Nanobody substitutions against the pyocin activator protein PrtN

The site on PrtN, a pyocin activator protein from Rhodobacterales, posed a problem of mixed chemistry. Leucines and aromatic residues on its helices lay beside charged side chains and a polar loop, so a binder had to cover nonpolar surface while accommodating charges and exposed backbone. All structures and binding effects here were computed rather than measured, and may be mistaken.

Target: MDTTELLLKHYGFRPYIPLAEAGSLWGHTEKTMKDKIDSGEIRLPYFTSDGKQKSVKLVRVANIATILDQRSAEADREFAKLWS

Starting nanobody: DVQLVESGGGLVQPGGSLRLSCAASGRTFSLSNMGWFRQAPGKAREFVVAIAVLEGTHDAVSLEGRFTISRDNAKNTVYLQINSLRPEDTAVYYCASSSAYSGGEADEEEGYAYWGQGTLVTVSS

Computed backbone of the complex, before any changes:
């Protein structure tokens, strides 16, 4: 099972999810996520469903999967170092 | 549908160390933030330390780095290493896990959907 498929199961098979829900993987509220994305600290593009509705920010689950693959390998390596 | 079981609590001397474990069952452990909270007698439960899926650790500043979290995704287990134990560390320690819909910060109880039963750590005075 690849990361995109795993994340789709995790998010109820929605290919786009609210930024607020995505933020939980970083341990952040939507406000913190937005600030960090806007500053360039987190490379996760978000968009609104249309330009006239200003409350709902969405992200692509596939973009999260890419980030997770890169960071999951790093986290596992750091864990092994810490406990060796 | 996530179950968390803490272990490793007990009686320790001041200045000692202790390692707590939290075994998680159910799906998606690798996609969950894991956190440790504690509740001393007569006090509100307070944040200790957390590890997020994508941003590493979040520590309570007041605990001066004496508490270290780690996770082993292969064993579905998170650990809490407690060093330089003090009598004020006496508390029930709770493991917590987020869900896909948890909306709070990793250092807030609202960021967690699932909680263990707690394990008691007593530091003799």
């Amino acid at each position: 099972m690849d990361t995109t498929e795993l994340l789709l199961k995790h998010y109820g098979f929605r290919p786009y999810i609210p930024l607020a829900e995505a933020g939980s993987l970083w341990g952040h509220t939507e406000k913190t996520m937005k600030d960090k994305i806007d500053s360039g600290e987190i490379r996760l593009p978000y968009f609104t469903s249309d330009g006239k509705q200003k409350s709902v920010k969405l992200v692509r689950v596939a973009n999260i999967a890419t980030i997770l693959d890169q960071r999951s390998a790093e986290a596992d390596r750091e864990f092994a170092k810490l406990w060796s | 549908d996530v179950q968390l079981v803490e272990s490793g609590g007990g009686l320790v001397q001041p200045g000692g160390s202790l390692r707590l474990s939290c075994a998680a069952s159910g799906r998606t452990f690798s996609l969950s933030n894991m956190g440790w909270f504690r509740q001393a007698p007569g006090k509100a439960r307070e944040f200790v330390v957390a590890i997020a899926v994508l941003e590493g650790t979040h520590d309570a500043v007041s605990l001066e780095g004496r508490f270290t979290i780690s996770r082993d995704n292969a064993k579905n287990t998170v650990y809490l290493q407690i060093n330089s134990l003090r009598p004020e560390d006496t508390a029930v320690y709770y493991c917590a896990s987020s869900s896909a819909y948890s909306g709070g910060e990793a250092d807030e109880e609202e960021g967690y959907a699932y909680w263990g039963q707690g394990t008691l750590v007593t530091v003799s005075s």

Numbering ran sequentially along each chain, not by an antibody scheme. Every substitution was made in the binder, on the working design, meaning the best one up to that point.

1. The mutant carried L to I at position 54, in CDR2. The leucine had packed against target L25, W26, I67 and L68, and its backbone had hydrogen-bonded to L25 and R71. Against the working design, predicted binding was a tie, and the substitution was not kept. Isoleucine held every contact except I67, suggesting that this nonpolar patch accepted another aliphatic side chain of the same size.

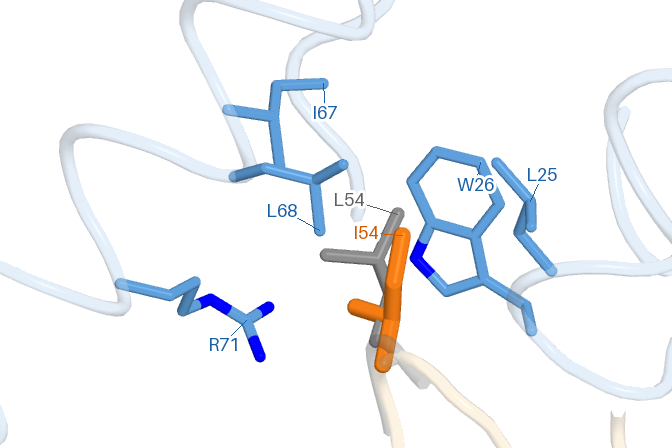
L to I at position 54 beside target L25, W26, I67, L68 and R71, with the old side chain gray, the new one orange and target residues blue. Throughout, dashed lines are the polar contacts of just the one model drawn; only those that persist from model to model count as bonds in the text.

2. This mutant combined V to T at position 53 with L to T at position 54. Both original residues had packed on target L25 and bonded to its backbone, with L54 also reaching W26, I67 and L68. Weaker binding was computed, and the pair was dropped. No reliable pose emerged. Hydroxyl groups probably suited this greasy surface poorly, though neither substitution could be blamed individually.

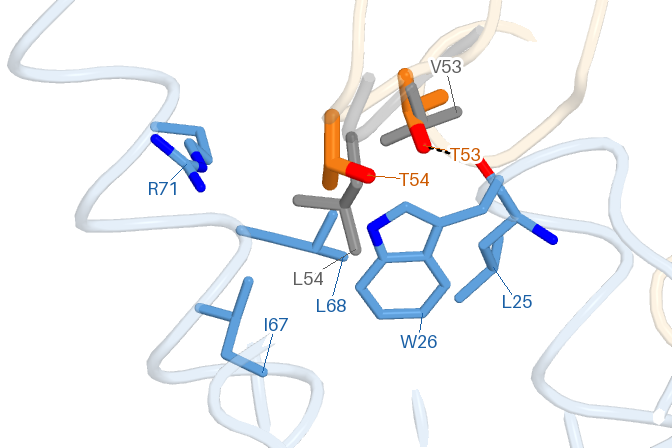
V to T at position 53 and L to T at position 54, with target L25, W26, I67, L68 and R71.

3. The substitution was G to R at position 104, in CDR3, where glycine had only grazed target G27, H28 and T29. It was predicted to be neutral for binding and was not retained. Arginine made just as little contact, so its charge apparently found no partner. Elsewhere, the backbone of binder S102 gained a hydrogen bond to target S24, while binder A100 left target H10 and Y11.

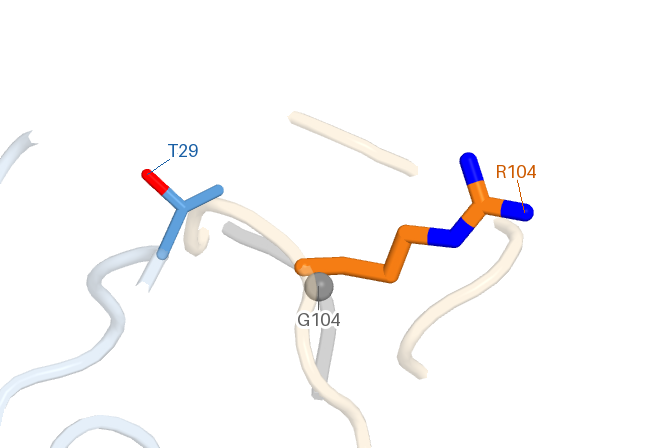
G to R at position 104, near target T29.

4. Next came V to K at position 53, whose valine had rested on target L25 and shared a backbone hydrogen bond with it. The mutant was predicted to underperform the working design and was set aside. Its placement on the target was uncertain. A long, charged side chain would likely be costly to bury against leucine.

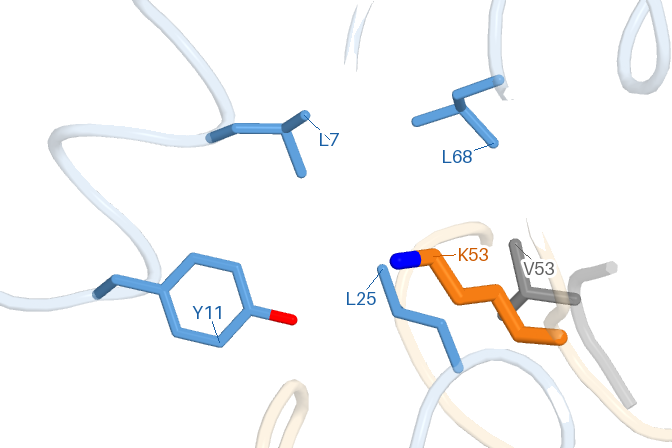
V to K at position 53, laid onto the earlier design's pose, with target L7, Y11, L25 and L68.

5. The mutant carried G to R at position 103, where glycine had scarcely reached target T29. The modelled interaction was strengthened, and this became the working design. R103 packed on target A20 and E21 and formed a salt bridge with E21, while binder Y101 gave up its own contact with that glutamate. Unlike the arginine at position 104, this one reached a complementary charge, which probably explained the gain.

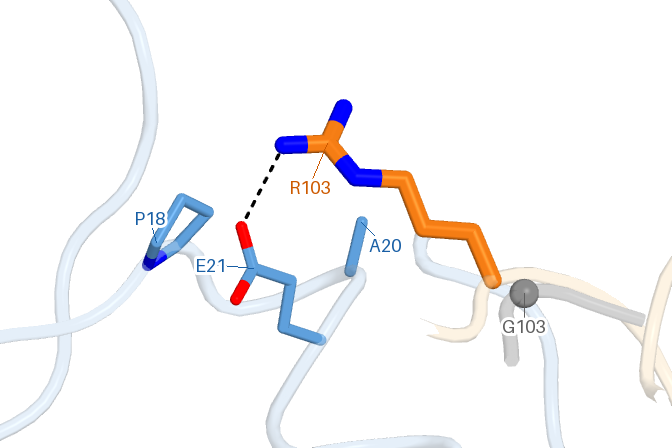
G to R at position 103, with target P18, A20 and E21.

6. Here L to F at position 31, in CDR1, accompanied L to I at position 54. Binder L31 had packed on target L6, L7 and H10, and L54 on the patch around W26. The predicted change in binding was a decrease, so neither was kept. F31 traded target L6 for L25, I54 lost I67, and binder A100 lost target H10 and Y11. Since isoleucine had been tolerated earlier, the bulkier phenylalanine was the likelier cause, although this pair could not establish it.

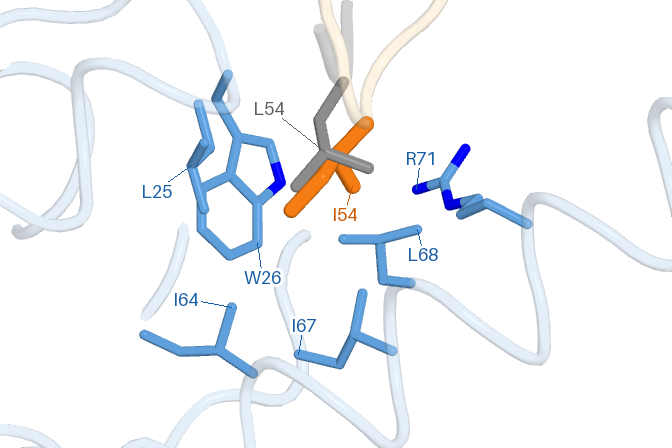
L to I at position 54, with target L25, W26, I64, I67, L68 and R71.

7. This mutant joined R to K at position 27 with L to P at position 54. Binder R27 had sat near the like charge of target K9, and L54 had supplied packing and backbone bonds around target L25. In predicted binding, the working design held a large advantage and stayed in place. The mutant could not be positioned with confidence. Lysine preserved the positive charge, whereas proline removed a backbone NH and much of the side chain's reach, making it the more plausible, though unisolated, cause.

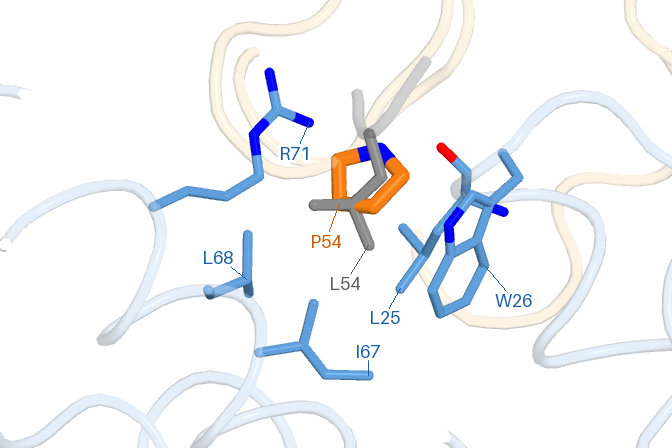
L to P at position 54, laid onto the earlier design's pose, with target L25, W26, I67, L68 and R71.

8. The substitutions were Y to G at position 101 and E to D at position 105. Binder Y101 now lay against target R14, while E105 packed on H28 and T29 and hydrogen-bonded to T29 and T32. Binding was computed to be weaker, and both were discarded. G101 only brushed target E21, and the shorter D105 retained just its packing and backbone bond with T29. Lost aromatic packing, a less suitably placed carboxylate, or both could have been responsible.

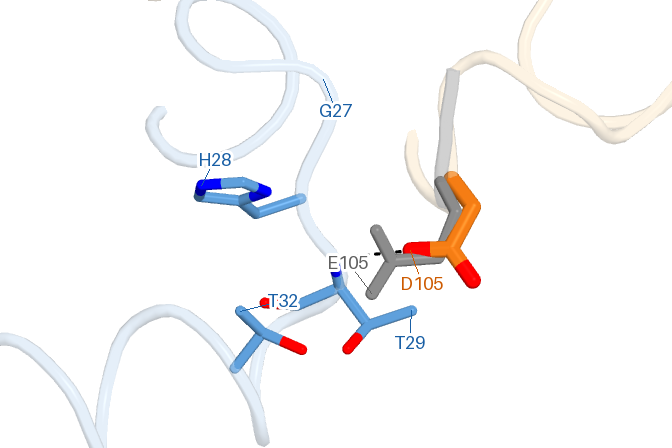
E to D at position 105, with target G27, H28, T29 and T32.

9. The mutant paired L to F at position 31 with N to T at position 33. The leucine had contacted target L6, L7 and H10, and the asparagine had bonded to the backbone of target S24. The pair was predicted to be neutral and was not carried forward. F31 added target L25, T33 preserved the S24 bond, and the backbones of binder S99 and A100 also bonded to S24. However, A100 lost target H10 and Y11, and binder L54 lost I67, so gains and losses may have cancelled.

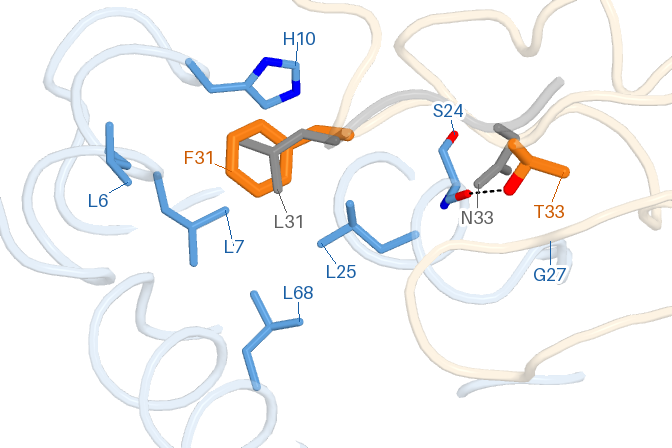
L to F at position 31 and N to T at position 33, with target L6, L7, H10, S24, L25, G27 and L68.

10. L to F at position 31 was then made alone, replacing the leucine that met target L6, L7 and H10. The binder was expected to underperform the working design, which was retained. The ring kept those contacts and added L25, but binder L54 lost target I67, A100 lost H10, and H58 lost a bond to the W26 backbone. Despite new CDR3 contacts with target A20 and E21, the extra bulk seemed to unsettle the fit. Threonine at position 33 may have compensated in the preceding mutant.

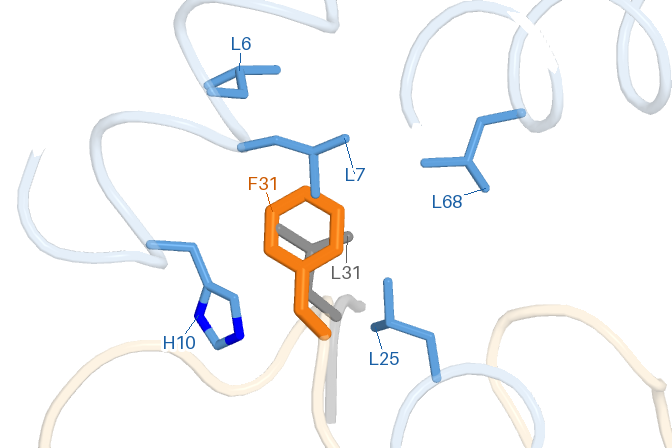
L to F at position 31, with target L6, L7, H10, L25 and L68.

11. The substitution was L to W at position 54, where leucine had nestled among target L25, W26, I67 and L68. The modelled interaction was greatly weakened, and the mutant was rejected. No dependable pose was found. The indole was probably too large for a space that accommodated leucine or isoleucine, so hydrophobicity alone seemed insufficient.

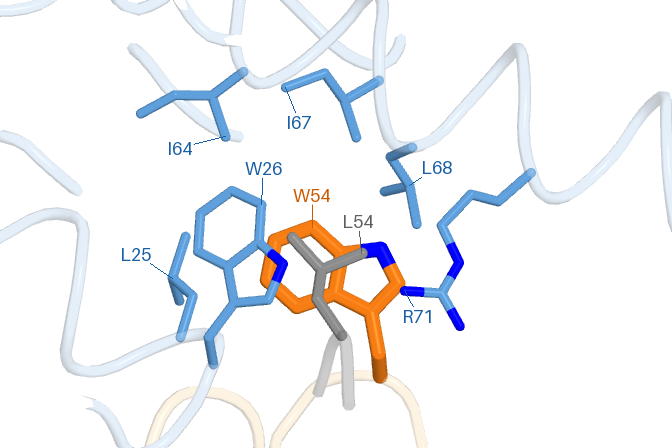
L to W at position 54, with target L25, W26, I64, I67, L68 and R71.

12. This mutant combined A to V at position 52 with E to P at position 105. The alanine had touched target W26, and the glutamate had engaged H28, T29 and T32 through packing and hydrogen bonds. The predicted change in binding was a large increase, and both substitutions entered the working design. V52 still packed on W26, and P105 only on T29. Binder V53 and E55 lost hydrogen bonds to target L25 and H28 respectively, and L54 lost I67, so the contacts did not explain the gain. Valine may have covered the tryptophan better, or proline may have stiffened CDR3 and avoided burying a charge. Neither was tested alone.

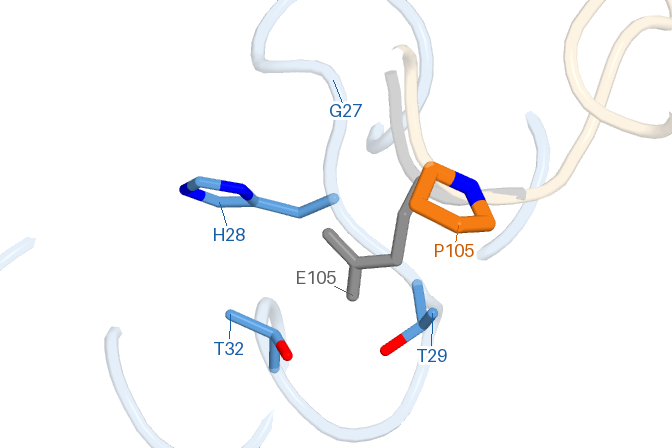
E to P at position 105, with target G27, H28, T29 and T32.

13. The mutant carried H in place of the leucine that packed on target L6, L7 and H10, an L to H substitution at position 31. Predicted binding favored the working design by a wide margin, and leucine stayed. The complex had no well-defined arrangement. A polar, flat imidazole was presumably a poor partner for the two target leucines.

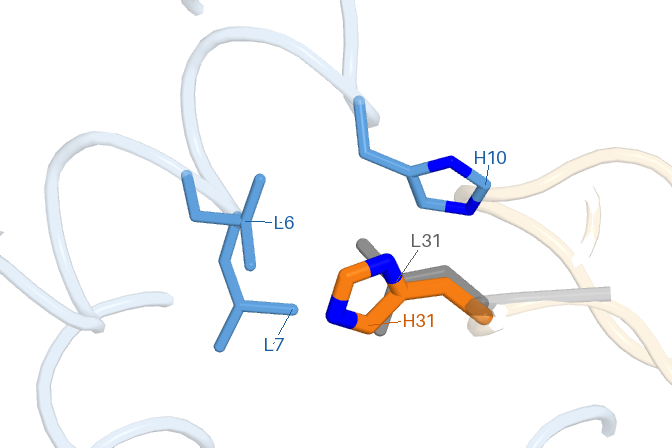
L to H at position 31, laid onto the earlier design's pose, with target L6, L7 and H10.

14. Here L to N at position 31 came with Y to D at position 101, replacing residues that had packed on target L6, L7 and H10 and on target R14, respectively. Much weaker binding was computed, and the pair was dropped. No trustworthy pose was obtained. Both substitutions exchanged packing surface for a small polar group, and the aspartate may also have been repelled by target E21. Their effects could not be separated.

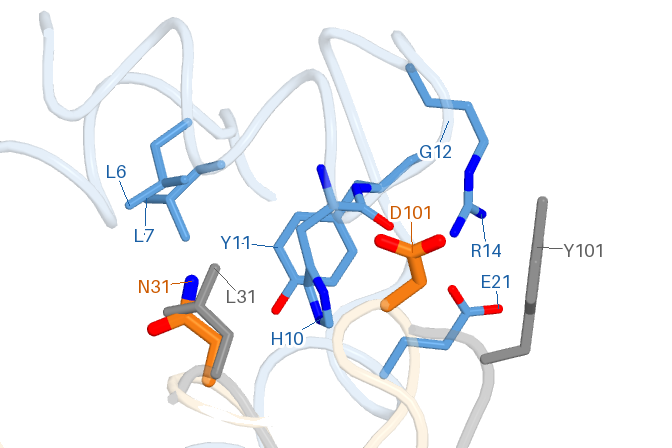
L to N at position 31 and Y to D at position 101, laid onto the earlier design's pose, with target L6, L7, H10, Y11, R14 and E21.

15. R to G at position 103 removed the arginine that packed on target A20 and E21 and paired with the E21 charge. This was predicted to be unfavorable for binding, and arginine was retained. Glycine hardly reached either residue, and a new hydrogen bond from binder N33 to target S24 did not make up the difference. The arginine evidently still mattered alongside V52 and P105.

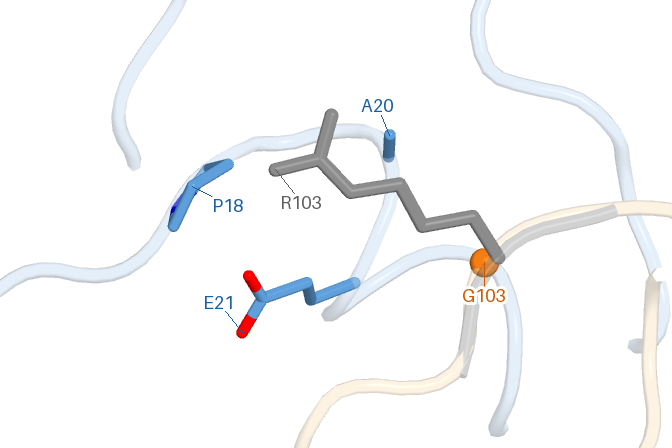
R to G at position 103, with target P18, A20 and E21.

16. The substitution was S to H at position 102, where serine had made only glancing contact with target A20, E21 and S24. The binder was predicted to fall far short of the working design and was discarded. Histidine touched the same residues just as lightly, leaving the loss unexplained by contacts. The larger side chain may have disturbed the shape of CDR3.

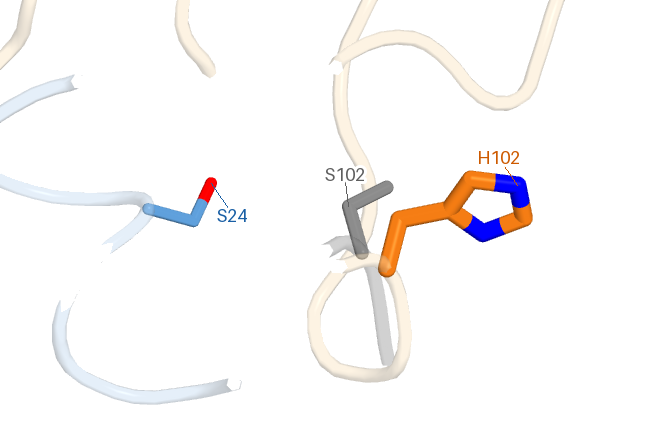
S to H at position 102, near target S24.

17. This mutant carried A to T at position 100, whose methyl group had packed on target H10 and Y11. The modelled interaction was severely weakened, so alanine stayed. Threonine kept Y11 and replaced the H10 packing with a hydrogen bond to that residue's backbone. A branched, polar side chain probably fitted poorly here, even with the added bond.

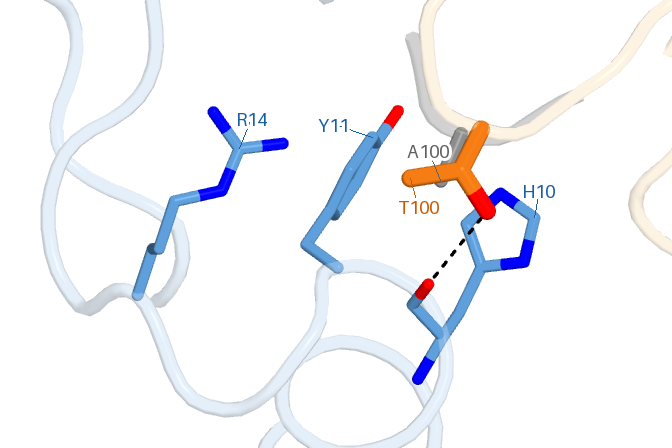
A to T at position 100, with target H10, Y11 and R14.

18. R to N at position 103 replaced the arginine that lay on target A20 and formed the salt bridge with E21. The predicted change in binding was a decrease, and the substitution was not kept. Asparagine still packed on both residues but could not form the ion pair. Together with the glycine result, this pointed to charge as the likely source of arginine's benefit.

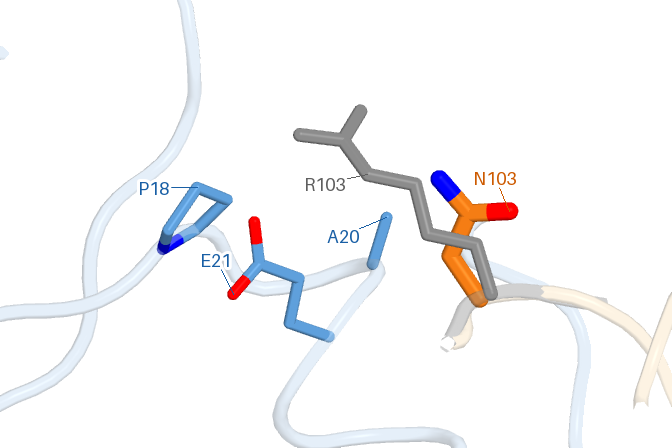
R to N at position 103, with target P18, A20 and E21.

19. The mutant combined Y to K at position 101 with S to A at position 102. The tyrosine had leaned on target R14, and the serine had skimmed A20, E21 and S24. In predicted binding, the advantage went to the working design, which was kept. K101 made no persistent contact and A102 remained peripheral, although binder T28 gained a hydrogen bond to target H10. Replacing an aromatic ring with a positive charge beside R14 was a plausible cause, but the alanine could also have contributed.

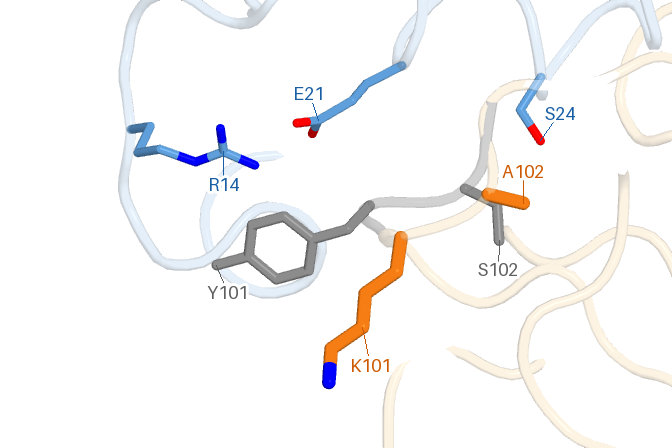
Y to K at position 101 and S to A at position 102, with target R14, E21 and S24.

The best design overall was mutant 12, carrying A to V at position 52, G to R at position 103 and E to P at position 105. It was predicted to bind far better than the starting nanobody, with a confidently modelled interface.

Final nanobody: DVQLVESGGGLVQPGGSLRLSCAASGRTFSLSNMGWFRQAPGKAREFVVAIVVLEGTHDAVSLEGRFTISRDNAKNTVYLQINSLRPEDTAVYYCASSSAYSRGPADEEEGYAYWGQGTLVTVSS

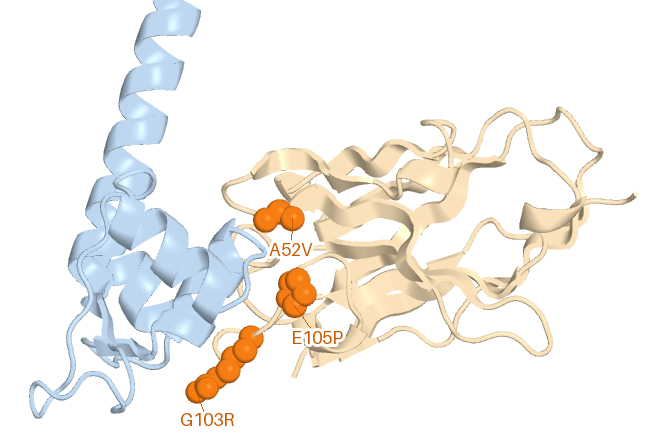
The whole final complex, with the target pale blue, the binder pale orange and the side chains that differ from the start as orange spheres.

The predictions favored medium-sized aliphatic side chains on this target's nonpolar surfaces: binder L31 against target L6, L7 and H10, V53 against L25, and leucine or isoleucine at position 54 against L25, W26 and L68. Binder V52 on target W26 and P105 on T29 were favored as a pair. The clearest polar preference was arginine at position 103, within reach of target E21. Hydrogen bonds from binder N33, L54 and A106 to the backbone of target S24, L25 and G27 further supported the modelled interface.

The predictions also favored keeping binder A100 and S102 small and, less certainly, keeping Y101 against target R14. They argued against rings at position 31, lysine at 53, tryptophan at 54, threonine at 100, histidine at 102 and loss of the charge at 103. Polar replacements on the leucine-rich surfaces and proline at 54 were also suspect, mostly on the evidence of paired substitutions. Fit and well-placed charge appeared to matter more than added contacts.